Target, hydrogenase maturation factor HypA: MHELSIATAIVEQADEWARADGADRVSAVTVRVGELSGVVPDALDFAFEVARDGTALAGARLVVEQVTAHAWCGPCAEEFAVGMPPFFWCPRCDRPSTDLRSGRELEITAVE

Starting antibody Fv, with heavy (HC) and light (LC) chains each numbered sequentially: VH: QVQLQESGPGLVKPSQTLSLTCSFSGFLLTNYWEAVGWIRQPSGKGLEWLAYIWPSGGTAYNPSLKSRLTISKDTSKNQVSLKITSVTAADTAVYFCARASFLHLDYWGQGTLVTVSS VL: DIQMTQSTSSLSASVGDRVTITCRASQRIGKKLAWYQQKPGKAVKLLIYYASSLQSGVPSRFSGSGSGTDYTLTISSLQQEDFATYFCQQLKTYPITFGQGTKLEIK

Predicted starting complex, target first:
């Protein structure tokens, strides 16, 4: 399972964070997940429950913060939402953009 | 040079699942504004868009097929697959895969005929 | 959903003629329109993108025009190899939709 490999990496990284802070237990891990990351939040949550067993994260909850995808429109000097399914055309000037500013995140932002 | 090639079963019985594979070369499906999609054409009729898949794994489906469609990718094999469940004679068509760049279908395969018949 | 209408299903012309194929959208689509050429037994070919931009490798006798809801594909001097069916496609919104096609027959 793709999400299980990701969840295992999250558990390992969160454990390292906790040890660096002198903690031996983790109660929660917060991750940012972009809507263009290829990761399904519900599947990641389920995989996290499997991956945390027998680790310092046993009993820890996963907090998923979804990040919407935004691209930059140079001519308009502003961001626009790409959406799902993706649409990479500026709604103001109708020009395409390759400058994605958010939406591919997959990162731990907090360990408690 | 970009190339796409469809492969499929040729003949499928009604109520079964139709499975199609698109093998492509000359690009890696890594640019987030590019997609691979499926389009079909019944004999003597127009083109019908079926689905897209992006490098992110995001998908878009034609709602007229009411979730009978599943598109998936295998990036290690440069392949995209389409499944259509519960097929009927109305699903008889030539099936094309194509690359989209900002939704323009700039490279197409030659198509593969699928016939749904008892 | 945006419907694309090509009111002419087939059209006959001679080599050397100027040919115009039309396409109408059920609502405004701006420049989010493409034209395609389909020949039997061959891969479909993108001709025009963004309503009027010529795809690389397409002969300059092909051109696209229009905005809003009404669009045309023009072949300025018809060649023998231009016998094909031509489709327009809108790209403004999902689901992506095509015109019914115009079959060009060369006499």
């Amino acid at each position: 399972m793709h999400e299980l490999s990701i969840a295992t990496a999250i558990v390992e990284q969160a454990d390292e964070w906790a040890r660096a802070d002198g903690a031996d237990r983790v109660s929660a891990v917060t991750v940012r997940v972009g809507e263009l990351s290829g990761v399904v939040p519900d599947a990641l949550d389920f995989a996290f429950e499997v991956a945390r067993d027998g680790t310092a994260l046993a009993g820890a909850r996963l907090v998923v913060e979804q990040v919407t995808a935004h691209a930059w429109c140079g001519p308009c000097a502003e961001e626009f939402a790409v959406g799902m399914p993706p649409f990479f055309w500026c709604p103001r000037c109708d020009r395409p953009s390759t400058d994605l500013r958010s939406g591919r995140e997959l990162e731990i932002t907090a360990v408690e | 040079q970009v190339q796409l090639q469809e492969s499929g079963p040729g003949l499928v019985k009604p109520s079964q699942t139709l499975s199609l594979t698109c093998s492509f070369s000359g690009f890696l499906l890594t640019n987030y504004w590019e997609a691979v999609g499926w389009i079909r054409q019944p004999s003597g009729k127009g083109l019908e868009w079926l689905a897209y898949i992006w490098p992110s794994g995001g998908t878009a489906y034609n709602p007229s097929l009411k979730s009978r469609l599943t598109i998936s990718k295998d990036t290690s094999k440069n392949q995209v697959s389409l499944k259509i469940t519960s097929v009927t004679a109305a699903d008889t068509a030539v099936y094309f895969c194509a690359r989209a760049s900002f939704l323009h279908l700039d490279y197409w395969g030659q198509g593969t005929l699928v016939t749904v018949s008892s | 959903d945006i419907q694309m209408t090509q009111s002419t299903s087939s059209l006959s012309a001679s080599v050397g003629d100027r040919v115009t194929i039309t396409c109408r959208a059920s609502q405004r689509i701006g420049k989010k329109l493409a034209w395609y050429q389909q020949k039997p037994g061959k891969a479909v070919k993108l001709l025009i993108y963004y309503a009027s931009s010529l795809q690389s490798g397409v002969p300059s006798r092909f051109s696209g025009s229009g905005s809003g809801t009404d669009y045309t594909l023009t072949i300025s001097s018809l060649q023998q190899e231009d016998f094909a069916t031509y489709f327009c496609q809108q790209l403004k919104t999902y689901p992506i939709t095509f015109g019914q096609g115009t079959k060009l027959e060369i006499k």

All structures and binding changes here are computed, not measured, with outcomes reflecting how a structure prediction model scores each interface.

## Candidate 1: HC W54Y/LC Y94P

HC W54 rests against target P85 and P86, while LC Y94 touches P85 and hydrogen-bonds to the P86 backbone. What happens when they become tyrosine and proline, respectively?

Prediction: The candidate ranks lower than the starting design, which remains the parent. The model cannot place the antibody reliably, so contacts cannot tell us which swap is responsible.

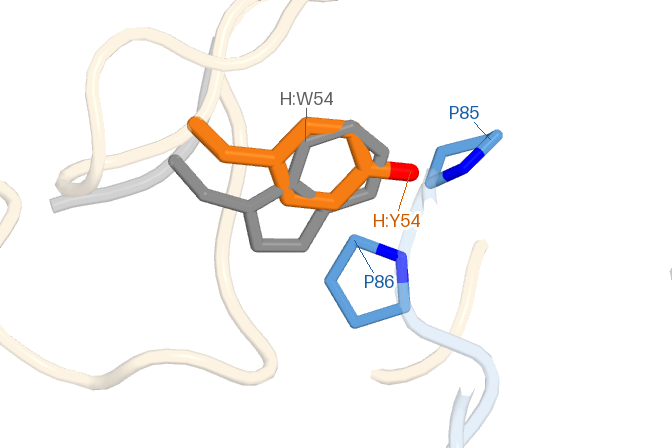
HC W54Y beside target P85 and P86, with the old side chain gray, the new one orange and target residues blue. In every panel, a dashed line is a polar contact in that particular model; a bond that most other predictions lack is treated as absent in the text.

## Candidate 2: LC Y94P

With HC W54 left intact, how does proline compare with LC Y94 beside target P85 and P86?

Prediction: This swap alone is predicted to weaken binding. The pose is again uncertain, but proline lacks both the aromatic ring and the hydrogen-bonding hydroxyl, which plausibly explains the loss.

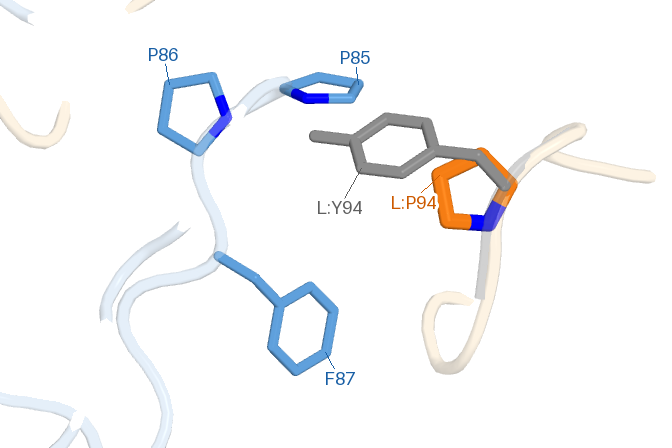
LC Y94P laid onto the parent's pose, with target P85, P86 and F87.

## Candidate 3: HC Y32D

HC Y32 contacts target F88, T98, L100 and R104 and hydrogen-bonds to the backbone of T98, D99 and L100. How does a small acid fare in its place?

Prediction: It ranks higher and becomes the parent. HC D32 touches target L36 and F88 and forms a salt bridge with R104. Pairing with that positive charge apparently outweighs the lost hydrogen bonds.

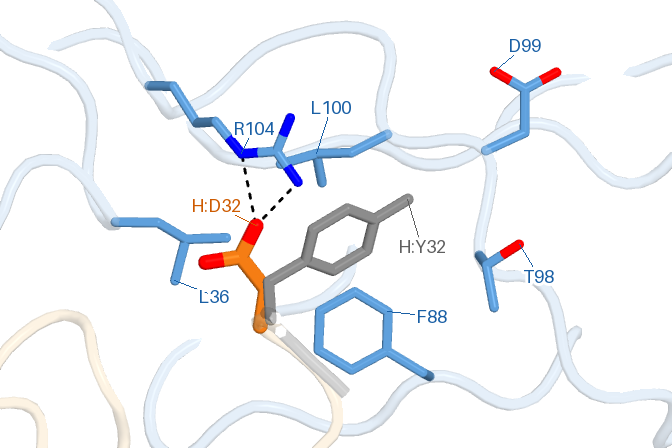
HC Y32D among target L36, F88, T98, D99, L100 and R104.

## Candidate 4: HC G58A

HC G58 only grazes target M84. What does adding a methyl group do?

Prediction: Alanine is predicted to strengthen binding and is carried forward. It nestles against target M84 and P86, probably filling a small nonpolar space that glycine leaves open.

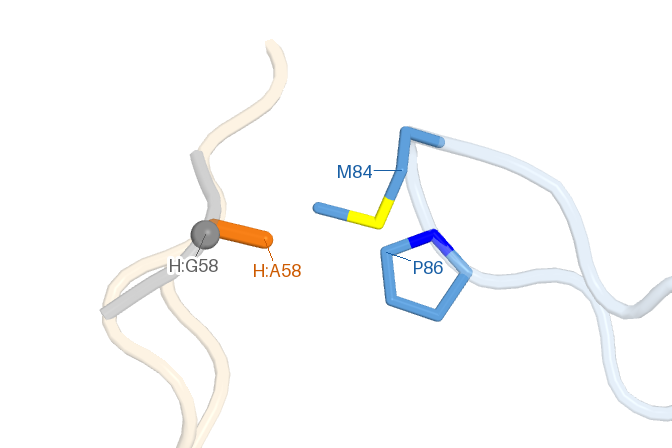
HC G58A beside target M84 and P86.

## Candidate 5: HC A60L/F102N

HC A60 touches target P85, and HC F102 lies against target F88, W89, P96, S97 and T98. What if the first grows and the second turns small and polar?

Prediction: The pair is far inferior by the score. HC L60 keeps target P85. HC N102 meets target F87, F88 and W89, hydrogen-bonding to the F88 backbone, but leaves P96 through T98. Losing the ring is a likely cause, though neither swap is tested alone.

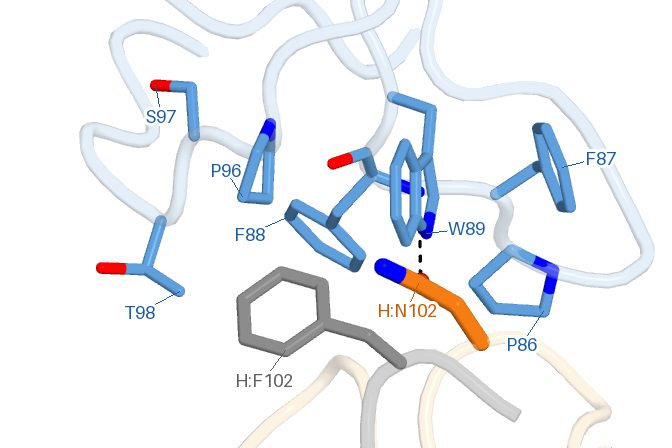
HC F102N with target F87 through W89 and P96 through T98.

## Candidate 6: HC D32E/S56G

In the parent, HC D32 touches target F88 and pairs with R104, while HC S56 meets target L36. What comes of lengthening the acid and removing the serine side chain?

Prediction: The ranking is essentially unchanged, and the parent stays. HC E32 keeps the salt bridge and adds contact with target L36 and L100; HC G56 merely brushes target H2, L36 and S37. The swaps may each be neutral or may cancel.

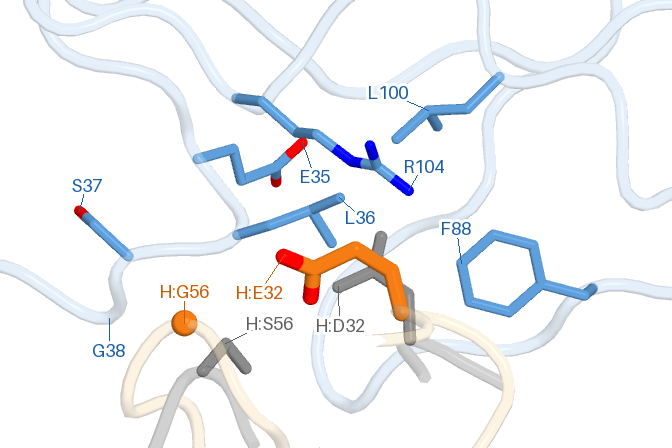
HC D32E/S56G with target L36, S37, F88, L100 and R104.

## Candidate 7: HC W54F/A58Y

HC W54 covers target P85 and P86, and HC A58 meets target M84 and P86. How does a smaller ring at the first site combine with a new ring at the second?

Prediction: The combination is predicted to diminish binding. HC F54 retains only target P86, while HC Y58 spans target M84, P85 and P86. Tryptophan's broader face may be missed, or tyrosine may fit less well than alanine.

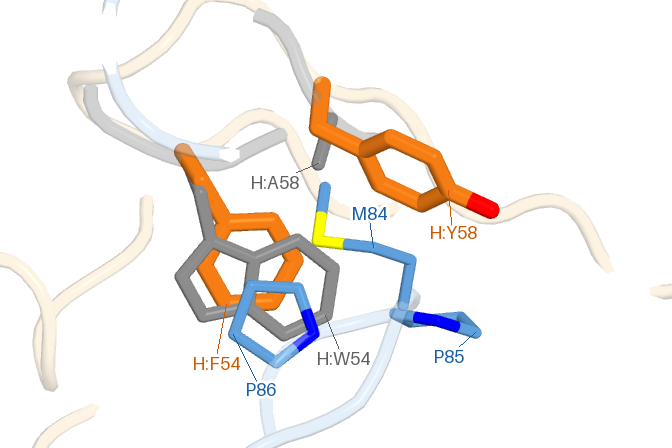
HC W54F/A58Y beside target M84, P85 and P86.

## Candidate 8: HC S56L/A58Y

HC S56 touches target L36, and HC A58 touches target M84 and P86. What if that same tyrosine arrives together with leucine at HC 56?

Prediction: Superior by the score, this candidate becomes the parent. The pose shifts, with HC L56 reaching target S37 and R104 and HC Y58 meeting target L36, M84 and P86. HC W54 and A60 lose target P85. Added nonpolar surface may help, but this comparison cannot credit either swap.

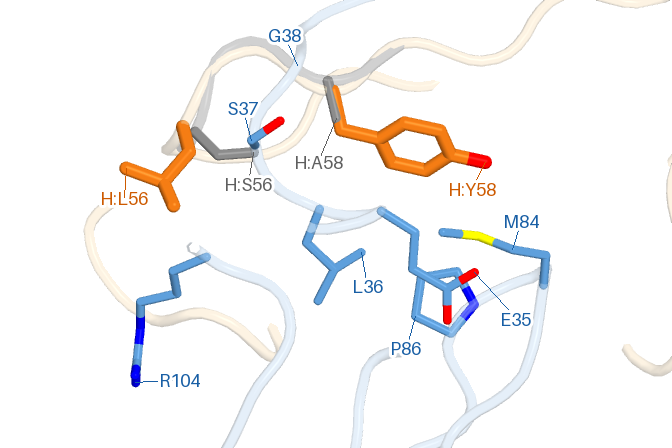
HC S56L/A58Y with target L36, S37, M84, P86 and R104, the old binder laid onto the new pose.

## Candidate 9: HC F102I

HC F102 now sits against target F88, W89, P96 and T98. How does isoleucine, also hydrophobic but branched, compare?

Prediction: It ranks far lower. HC I102 touches the same residues, and contacts elsewhere are both gained and lost, so they offer no clear explanation. A flat ring probably fits this aromatic and proline surface more closely.

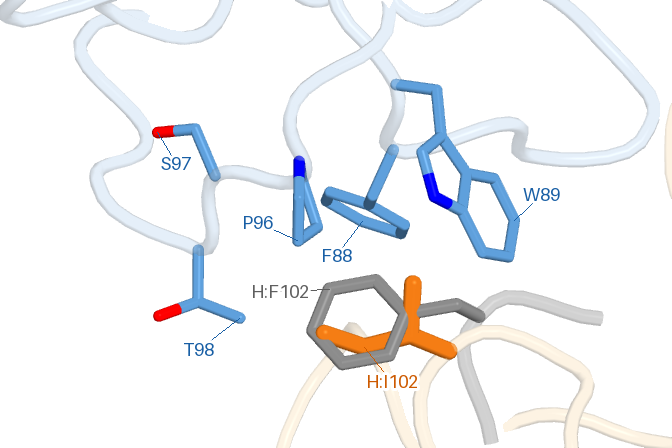
HC F102I among target F88, W89, P96, S97 and T98.

## Candidate 10: LC K32I

LC K32 contacts target F87 in this parent. What follows from trading its flexible, charged side chain for a nonpolar one?

Prediction: Binding is predicted to weaken sharply. LC I32 meets target W89 and D94, while HC L56 loses target R104. Lysine forms a salt bridge with target D94 in the starting design, so its charge may matter, although this parent's model lacks that bridge.

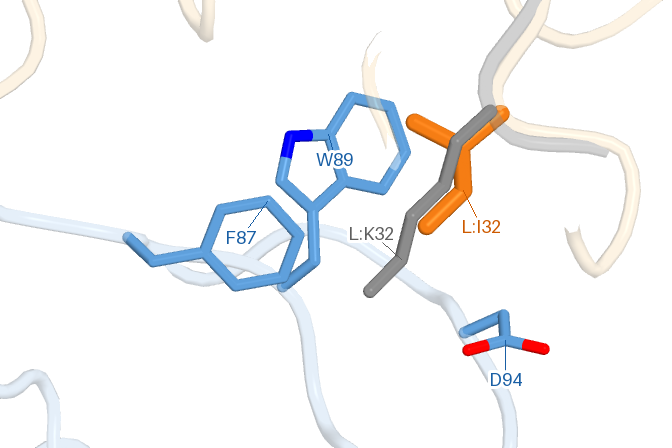
LC K32I with target F87, W89 and D94, the old binder laid onto the new pose.

## Candidate 11: HC Y58A

HC Y58 lies against target L36, M84 and P86. What happens if it returns to alanine while HC L56 stays?

Prediction: The swap is predicted to boost binding and is kept. HC A58 holds the same neighbors and adds a backbone-to-backbone hydrogen bond with target L36, which HC L56 now touches too. The smaller residue probably lets the loop settle closer. Only HC S56L separates this design from candidate 4, so leucine brings a gain of its own.

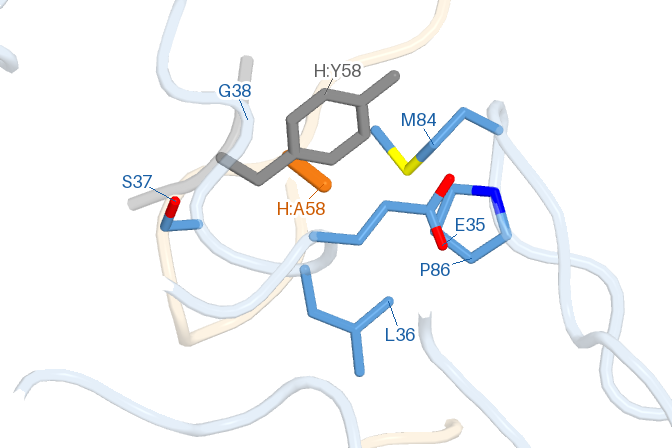
HC Y58A beside target L36, S37, M84 and P86.

## Candidate 12: HC W33V

HC W33 leans on target F88 and T98. How does the much smaller valine fare?

Prediction: It ranks about level with the parent and is not kept. HC V33 reaches both residues, suggesting that these contacts do not require the large ring.

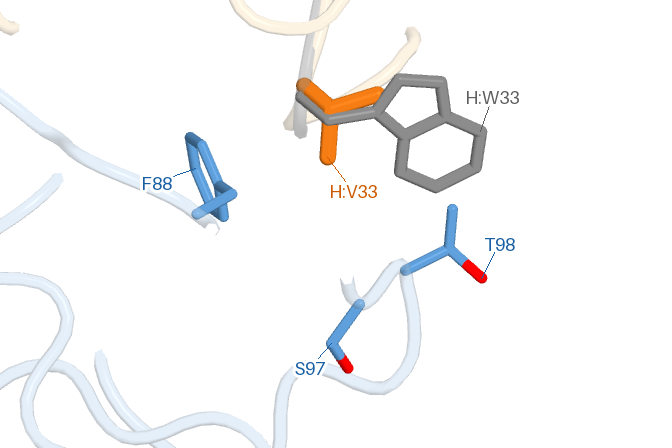
HC W33V beside target F88, S97 and T98.

## Candidate 13: LC L91I

LC L91 makes only glancing contact with target F87 and W89. Does moving its branch point matter?

Prediction: The score hardly moves, and the parent stands. LC I91 rests against target W89, but that contact seems to add little.

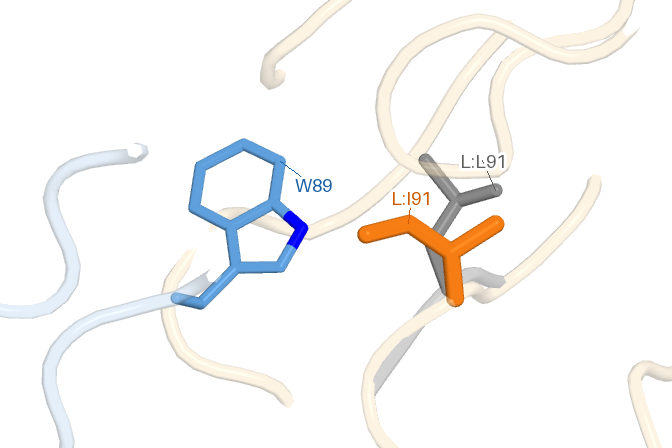
LC L91I beside target W89.

## Candidate 14: HC W33M

What if flexible methionine takes the place of HC W33 against target F88 and T98?

Prediction: Predicted binding stays about the same, so tryptophan remains. Like valine, methionine preserves both contacts while HC D32 loses target F88. The site appears to tolerate varied hydrophobic shapes.

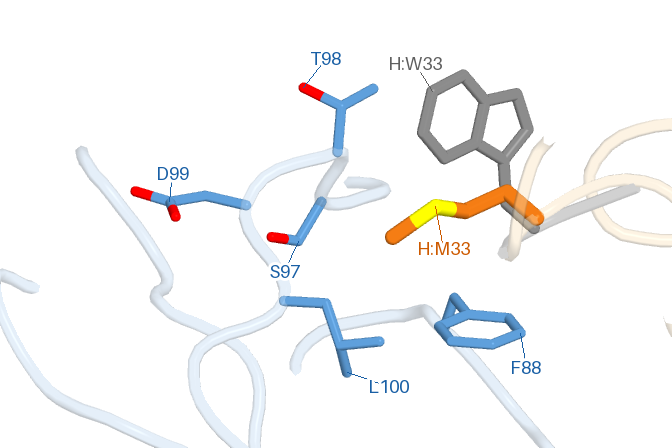
HC W33M with target F88 and S97 through L100.

## Candidate 15: HC L56Q

HC L56 touches target L36 and R104. How does polar glutamine suit these neighbors, one nonpolar and one charged?

Prediction: Glutamine is inferior by the score. It reaches the same residues, so contacts alone do not explain the drop. Leucine may better match target L36 and the hydrocarbon stretch of R104.

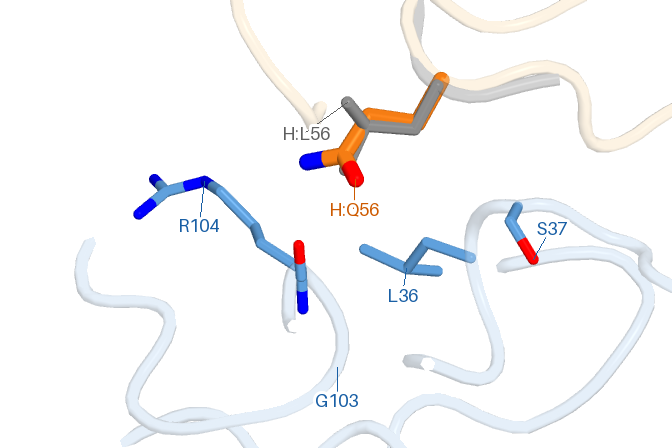
HC L56Q among target L36, S37, G103 and R104.

## Candidate 16: HC L103F/LC Y94Q

HC L103 contacts target F87, while LC Y94 lies along target P85 and P86 and hydrogen-bonds to the latter's backbone. What results when one chain gains a ring and the other gives one up?

Prediction: The candidate ranks far lower. HC F103 touches target P86 and F87, but LC Q94 keeps only target P85, without the hydrogen bond. HC A58's backbone bond also moves from target L36 to S37. Losing tyrosine plausibly contributes, as in candidate 2, though the swaps cannot be separated.

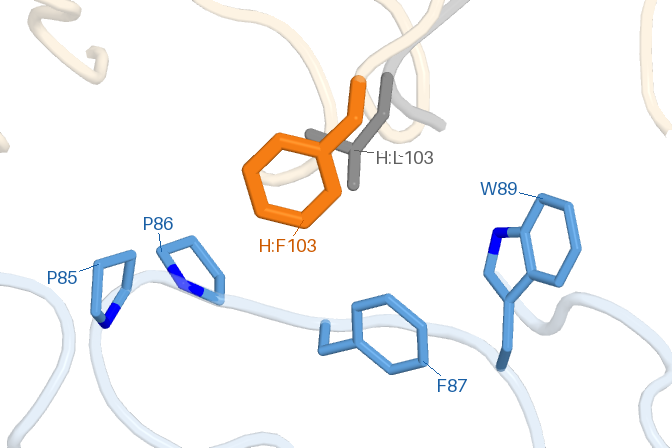
HC L103F with target P85, P86, F87 and W89.

## What the target wants

The best design is candidate 11, which carries HC Y32D/S56L/G58A and ranks far higher than the start, with a confidently modelled interface: VH: QVQLQESGPGLVKPSQTLSLTCSFSGFLLTNDWEAVGWIRQPSGKGLEWLAYIWPLGATAYNPSLKSRLTISKDTSKNQVSLKITSVTAADTAVYFCARASFLHLDYWGQGTLVTVSS VL: DIQMTQSTSSLSASVGDRVTITCRASQRIGKKLAWYQQKPGKAVKLLIYYASSLQSGVPSRFSGSGSGTDYTLTISSLQQEDFATYFCQQLKTYPITFGQGTKLEIK

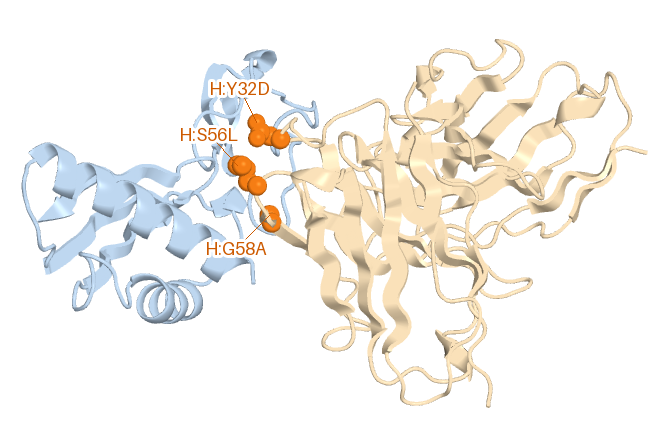
The final complex, with the target pale blue, the binder pale orange and side chains that differ from the start as orange spheres.

The predictions favor an acid at HC 32 to pair with target R104, leucine at HC 56 against target L36 and R104, and alanine, over glycine or tyrosine, at HC 58 beside target L36, M84 and P86.

Along target P85 through W89, they favor keeping the aromatic HC F102, the ring and hydrogen bond of LC Y94, and the positive LC K32 near target D94. HC W54 may also matter, though it is never changed alone. HC H104 and LC Y50 both contact target W89 but are untested.

HC 33 and LC 91 tolerate the hydrophobic alternatives tried. The predictions argue against removing the rings at HC 102 or LC 94, putting a polar side chain at HC 56, or making LC 32 nonpolar, even when the replacement still touches the target.